The starting design is a nanobody modelled against a gamma-glutamylcyclotransferase family protein from Cyclobacterium.

Target sequence: MAAVGNLFVYGTLRKGFSHPMAKILEERCQYLGTGTIQGRLFDRGPYPVAVLSPDPEHFVHGDVYALSTEERMLALMDDYEGVGEWLKTGVRFERKQIRVVLADGSRTTAWAYLHSGYTDHFVPIPGGDYLAFKRR

Starting nanobody: QVQLVESGGGLVQAGGSLRLSCAASGYDFGGNFMGWYRQAPGKERELVAGIFRKLGITYYADSVKGRFTISRDNAKNTVYLQMNSLKPEDTAVYYCAAWTRGGGIPDYWGQGTQVTVSS

This is the structural model for those sequences.
Amino acid sequence: MAAVGNLFVYGTLRKGFSHPMAKILEERCQYLGTGTIQGRLFDRGPYPVAVLSPDPEHFVHGDVYALSTEERMLALMDDYEGVGEWLKTGVRFERKQIRVVLADGSRTTAWAYLHSGYTDHFVPIPGGDYLAFKRR
Amino acid sequence: QVQLVESGGGLVQAGGSLRLSCAASGYDFGGNFMGWYRQAPGKERELVAGIFRKLGITYYADSVKGRFTISRDNAKNTVYLQMNSLKPEDTAVYYCAAWTRGGGIPDYWGQGTQVTVSS
């Protein structure tokens, strides 16, 4: 039994970016639409980072893909995100399974890359929408 | 300090081939992405081909699919771009690029190598 996992992306890998990994997702995975998670989004300069939040008024907007080959794609994403490494931006990504609310109101589970640490000194992105933030 | 050194550019007639090399030094790239961008006169830099080290997963722009092949020699920290069936539209400065960890844009760029395809 091979489960096809979902991936939630909220930053530079969102649909419409010209980044090579975003292009790979668009070419090789099924786009399921936009979605939100209960969390907060922070700007770190080259990319944003998200954390989960217990506050139901906190949302992070993203895109959801169904992965074509979950194990291979997750290995690629783990490598790309530098999972487990402390990055120059003070971020360390962990891959977690989370609940996503899709644009049609339905719920699904997806993998996401979240910061594992404190955010006290991070600059928040109000509204939790990186695409809206970058258009400014 | 990380350096990316391109080689293999030059002048070639349409239909011909070139092989570009990019040697990385000074830092362990681990499982990072390496690739090639190009910039034609008056145009923005565009991603042409890339390779993700661990799984060997590749990306190609539509304009080069079937003609260009990216490969990597991990022992030498080198990537190659084999360019076949070259067209005048492929004329550009080709830049090697690399990421070390995370992020949405390359951390390092080479100085570029000119490729000119004459008709």

All structures and binding effects here are computed predictions, not measurements. Numbering is sequential along each chain and follows no antibody scheme.

The nanobody's CDR2 lies across target helices bearing Ile24 and Leu76. Binder Phe33, Leu47 and Trp99 gather around target Pro20, while CDR3 reaches target His19, Tyr80 and Glu85. Each round mutates the reference, the best design so far, and is judged against it.

## Round 1: Y59P+R101L

Y59P+R101L lowers predicted affinity. In the reference, binder Tyr59 rests on target Lys23, Ile24 and Glu27, and binder Arg101 forms a salt bridge with target Glu85. Leucine cannot keep that bridge, a possible cause, but the variant has no reliable placement and is dropped.

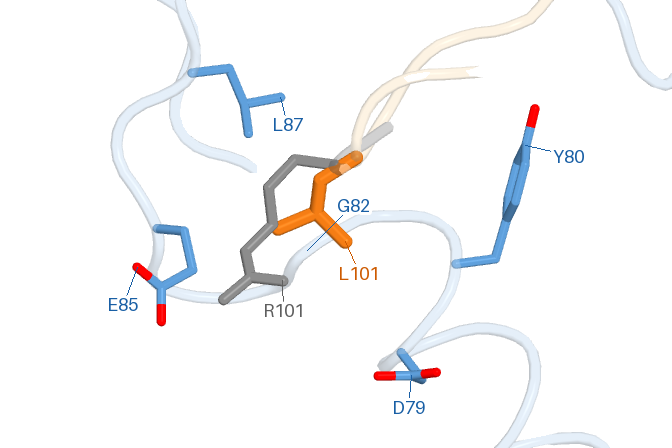
R101L near target Asp79 and Glu85, with the old side chain gray, the new one orange and target residues blue. Only one of the repeated predictions is pictured each time, with dashes for its possible hydrogen bonds; the discussion ignores those that don't recur across predictions.

## Round 2: Y59P

With Y59P alone, predicted binding is essentially unchanged. Proline keeps target Lys23 and Ile24 and trades Glu27 for Pro20. New hydrogen bonds to target Ser18 and a salt bridge to Lys23 may offset bonds lost to Arg28 and Arg72. This implicates R101L, alone or in combination, in round 1. The reference stays.

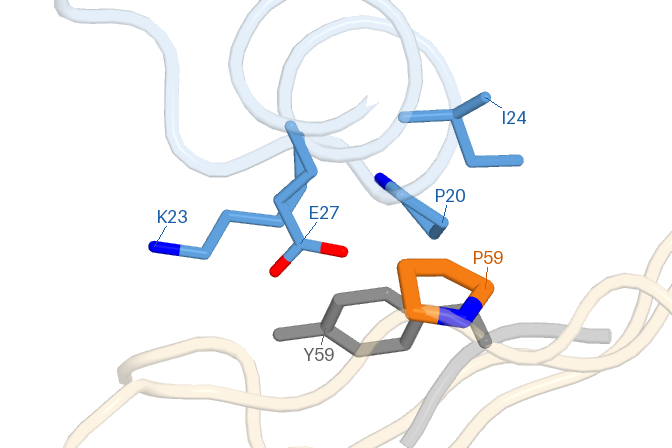
Y59P beside target Pro20, Lys23, Ile24 and Glu27.

## Round 3: Y59K+G102Q

Predicted binding is greatly reduced by Y59K+G102Q, and neither mutation is kept. Lysine brings positive charge near target Lys23, and glutamine might disturb binder Gly102's backbone hydrogen bond to target Tyr80. Without a dependable model of the complex, both explanations are tentative.

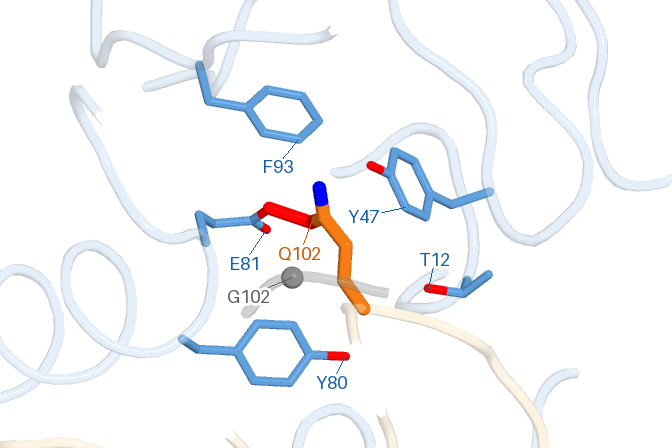
G102Q near target Tyr47, Tyr80 and Glu81.

## Round 4: W99F

W99F leaves predicted affinity about level. Phenylalanine preserves tryptophan's contact with target Pro20 and adds His19, although binder Gly104 loses its hydrogen bond to that histidine. A smaller aromatic ring seems sufficient but offers no advantage, so tryptophan stays.

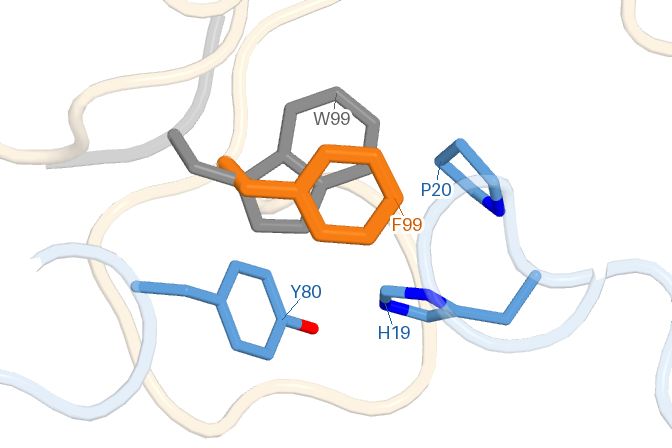
W99F beside target His19, Pro20 and Tyr80.

## Round 5: G31T+I57P

Predicted affinity is lower with G31T+I57P, and the pair is discarded. Binder Gly31 only grazes target Asp79, whereas binder Ile57 lies against target Arg72 and Leu76. Proline may distort CDR2, but the new pose is uncertain and either mutation could be responsible.

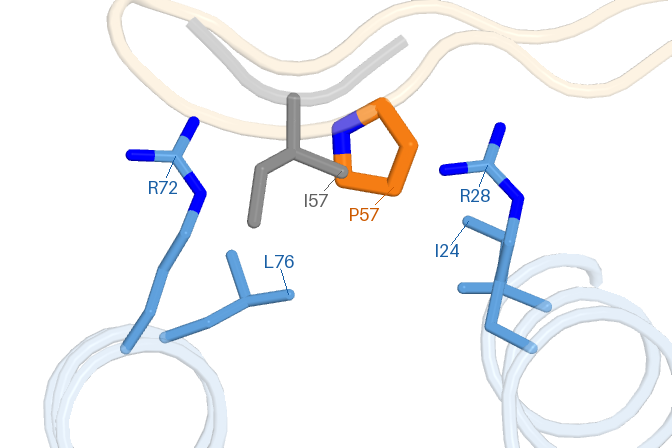
I57P near target Ile24, Arg72 and Leu76.

## Round 6: Y59H

Y59H reduces predicted binding and is not kept. The more polar histidine may suit the surface at target Lys23 and Ile24 less well than tyrosine or proline does, though its own contacts cannot be assigned reliably.

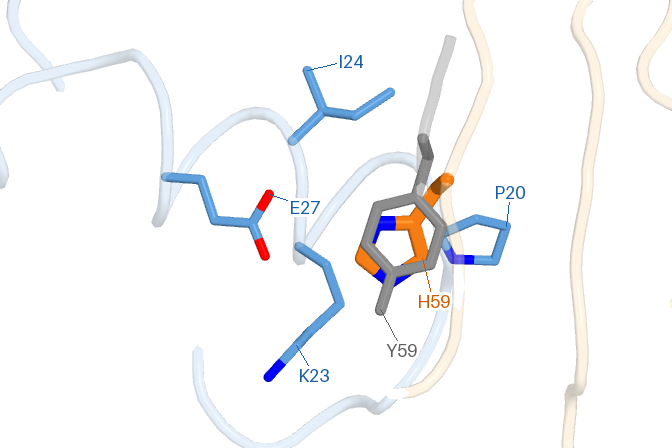
Y59H beside target Lys23, Ile24 and Glu27.

## Round 7: I57Q+G102E

For I57Q+G102E, predicted affinity is much lower, so the reference holds. Glutamine puts a polar group where isoleucine met target Leu76, and glutamate brings negative charge toward target Glu81. Either could be costly, but no trustworthy pose emerges to distinguish them.

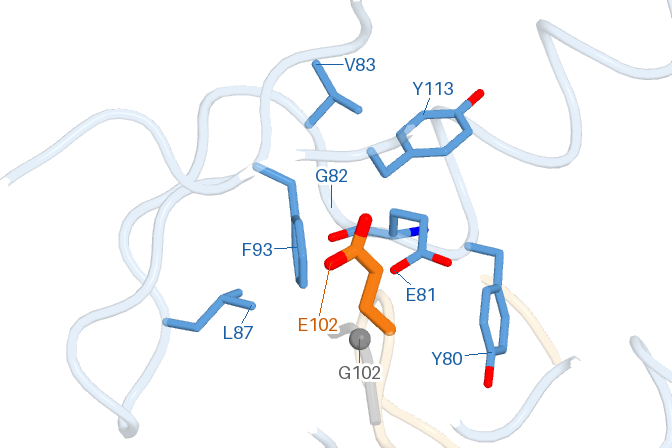
G102E, with the variant laid onto the reference pose, near target Tyr80, Glu81 and Phe93.

## Round 8: I57W

Predicted binding is reduced with I57W. Tryptophan is hydrophobic but perhaps too bulky for isoleucine's place against target Arg72 and Leu76. The model leaves the new arrangement unsettled, and isoleucine is retained.

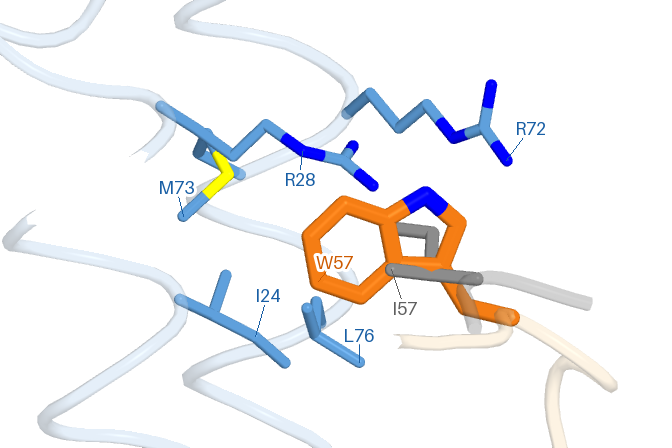
I57W near target Arg28, Arg72 and Leu76.

## Round 9: I105T

I105T makes little difference to predicted affinity and is not adopted. Both side chains merely brush target His19, suggesting a peripheral position. Binder Gly102 loses its backbone bond to target Tyr80 without evident cost.

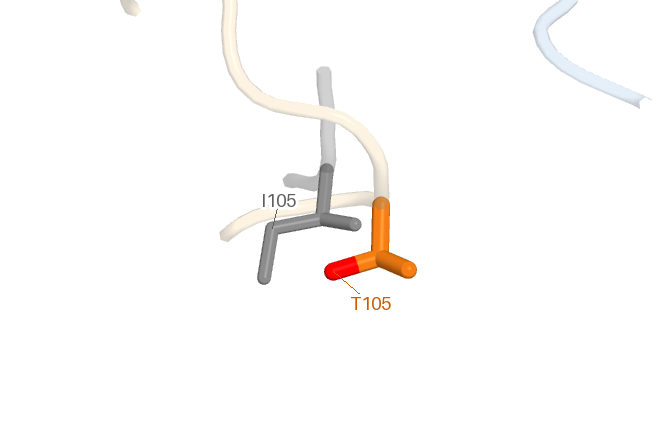
I105T, with no target residue close enough to draw.

## Round 10: F52D

F52D improves predicted binding and gives a new reference. Phenylalanine touched target Met21, Ile24, Leu76 and Tyr80. Aspartate keeps only Leu76 and sits near the like-charged target Asp79, so its own contacts do not explain the gain.

Elsewhere, binder Asn32 gains a hydrogen bond to target Asp79, and binder Phe33 and Trp99 reach target Met21 and His19, respectively. Removing a bulky ring may let the surrounding residues settle closer.

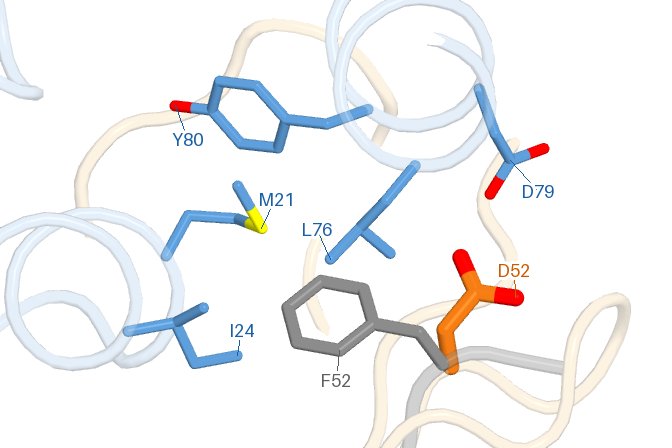
F52D among target Met21, Leu76, Asp79 and Tyr80.

## Round 11: R101K+G102R

Predicted affinity is higher with R101K+G102R, and both mutations are carried forward. Binder Lys101 preserves the salt bridges to target Asp79 and Glu85 that arginine makes in the F52D design.

Binder Arg102 keeps the backbone bond to target Tyr80 while adding a salt bridge to Glu81, hydrogen bonds to Tyr10 and the Pro48 backbone, and packing against Tyr47, Leu87 and Phe93. A long cation suits such acidic, aromatic surroundings, although its contribution is not isolated.

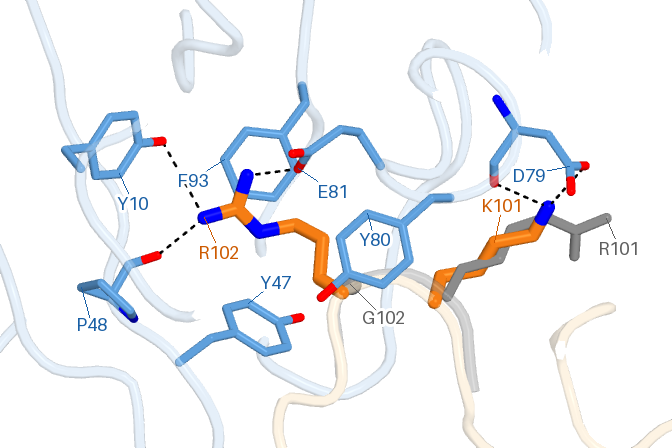
R101K+G102R among target Tyr10, Tyr47, Asp79, Glu81 and Phe93.

## Round 12: Y59S+G103L

Y59S+G103L reduces predicted binding and is set aside. Serine keeps tyrosine's contact with target Lys23 but loses Ile24, while leucine adds packing against target Pro46 and Tyr47. Binder Lys101 also loses its hydrogen bond to the target Asp79 backbone. The losses may outweigh the added packing.

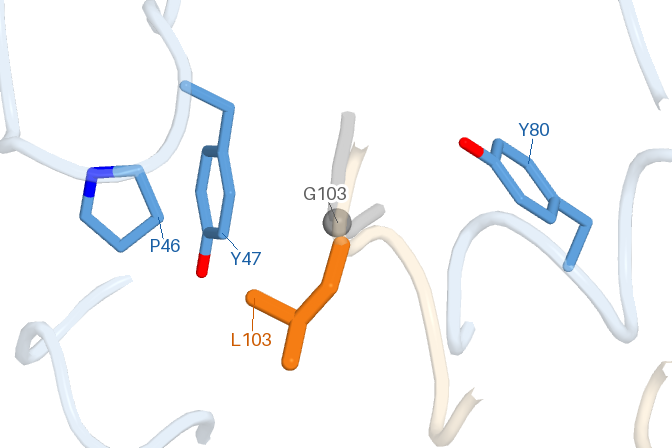
G103L beside target Pro46, Tyr47 and Tyr80.

## Round 13: Y59F

With Y59F, predicted affinity is far lower, so tyrosine stays. Both rings contact target Lys23 and Ile24, leaving no local explanation. Binder Phe33 loses target His19 and Leu76, and binder Arg102 loses its bond to target Pro48, so removing the hydroxyl may shift how this design sits.

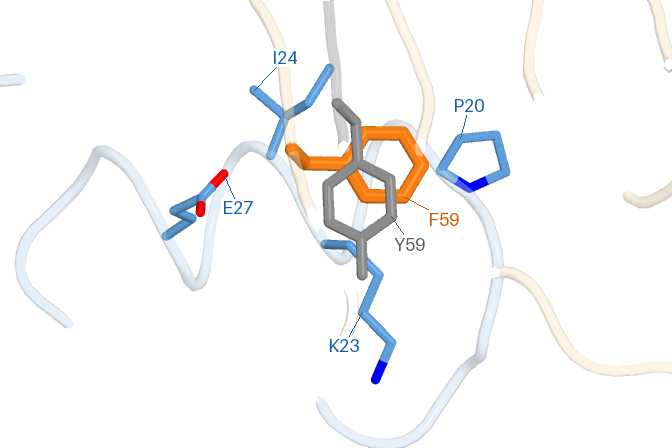
Y59F beside target Pro20, Lys23 and Ile24.

## Round 14: G103H

Predicted binding is greatly improved by G103H, which joins the reference. Glycine offered only backbone hydrogen bonds, to target His19 and Tyr80. Histidine keeps the latter and lays its ring against target Pro46 and Tyr47. Covering these rings plausibly outweighs the loss of binder Lys54's salt bridge to target Asp79. Leucine reached the same surface, but Y59S may have masked any benefit.

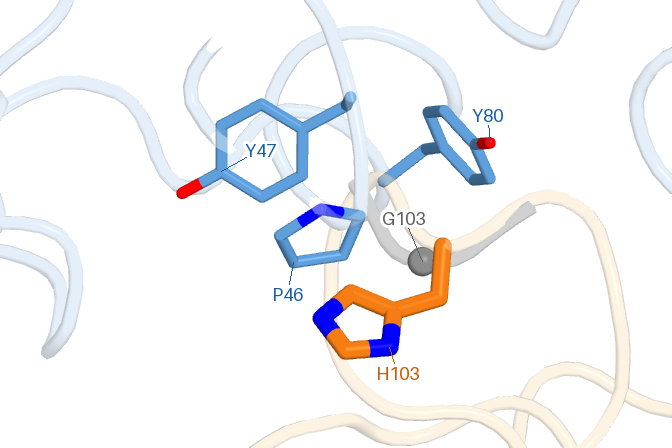
G103H beside target Pro46, Tyr47 and Tyr80.

## Round 15: F33V+K101R

F33V+K101R gives lower predicted affinity and is dropped. Valine retains target His19, Pro20 and Met21 but lacks phenylalanine's reach to Leu76 and Tyr80. Arginine keeps lysine's salt bridges, so lost packing is a plausible cause, though the mutations are not tested separately.

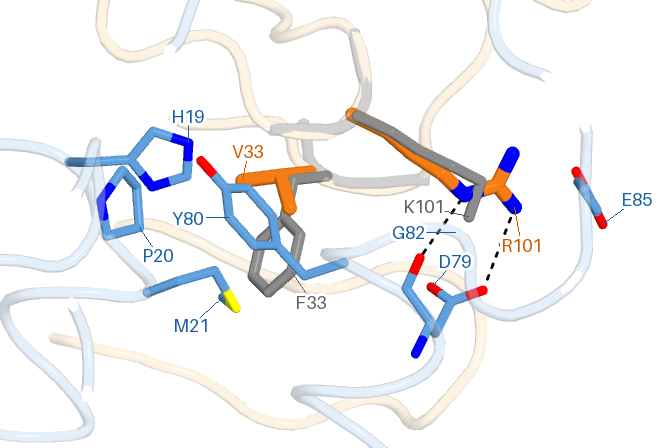
F33V+K101R near target Pro20, Met21, Asp79 and Glu85.

## Round 16: T100E+G104L

With T100E+G104L, predicted binding is improved, and both enter the reference. Binder Thr100 had no stable partner, whereas glutamate forms a salt bridge with target Lys88. Binder Gly104 only skimmed the surface, whereas leucine rests against target Thr12 and Phe17. Either addition, or both, may supply the gain.

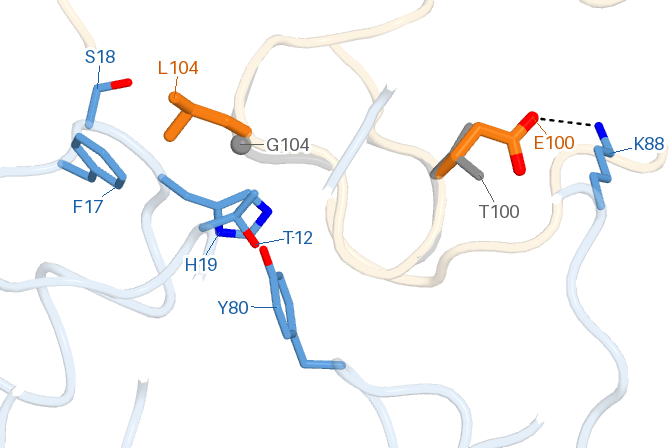
T100E+G104L near target Thr12, Phe17 and Lys88.

## Round 17: F33A+H103P

Predicted affinity is much lower for F33A+H103P, and the reference stands. Of phenylalanine's broad footprint, alanine retains only target Met21. Proline gives up histidine's packing against target Pro46 and Tyr47, though its backbone bonds to His19. Stripping rings from both patches probably leaves too little complementary surface.

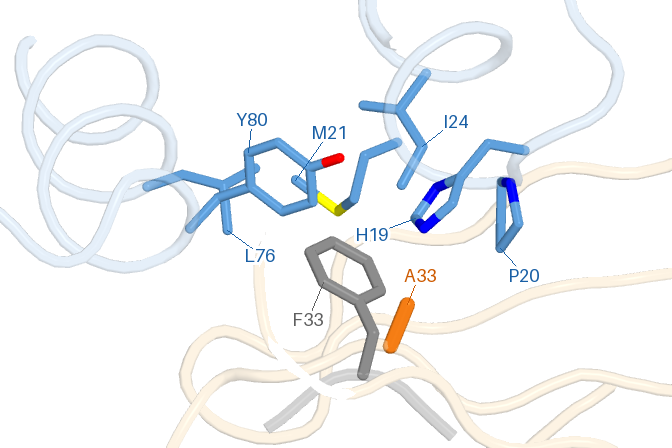
F33A among target Pro20, Met21, Leu76 and Tyr80.

## The final design

The best design is that of round 16, carrying F52D+T100E+R101K+G102R+G103H+G104L. Its interface is modelled with confidence, and its predicted affinity is far higher than the starting design's.

Final nanobody: QVQLVESGGGLVQAGGSLRLSCAASGYDFGGNFMGWYRQAPGKERELVAGIDRKLGITYYADSVKGRFTISRDNAKNTVYLQMNSLKPEDTAVYYCAAWEKRHLIPDYWGQGTQVTVSS

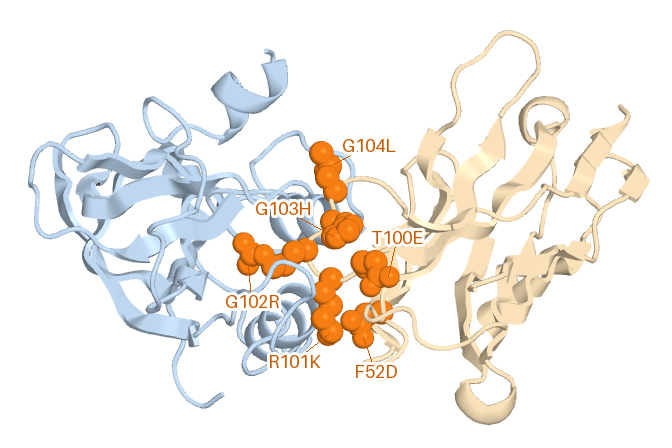
The final complex, with the target pale blue, the binder pale orange and side chains that differ from the start as orange spheres.

The predictions favor a large aromatic at binder position 33, spanning the target surface from His19 and Pro20 to Leu76 and Tyr80. Around it they favor aspartate over phenylalanine at binder position 52, isoleucine at 57 and an aromatic at 99. Tyrosine is the safest choice at 59, where only proline matches it, and that in the starting design.

In CDR3, they favor side chains matched to neighboring target patches: an acid at 100 for target Lys88, a cation at 101 for Asp79 and Glu85, arginine at 102 for Glu81 and its aromatic neighbors, histidine at 103 for Pro46 and Tyr47, and leucine at 104 for Thr12 and Phe17. Of these, only histidine is tested alone.

The predictions argue against tryptophan at binder position 57 and histidine or phenylalanine at 59. Paired mutations also caution against shrinking residue 33, removing the charge at 101, placing glutamine or glutamate at 102, and putting proline at 57 or 103.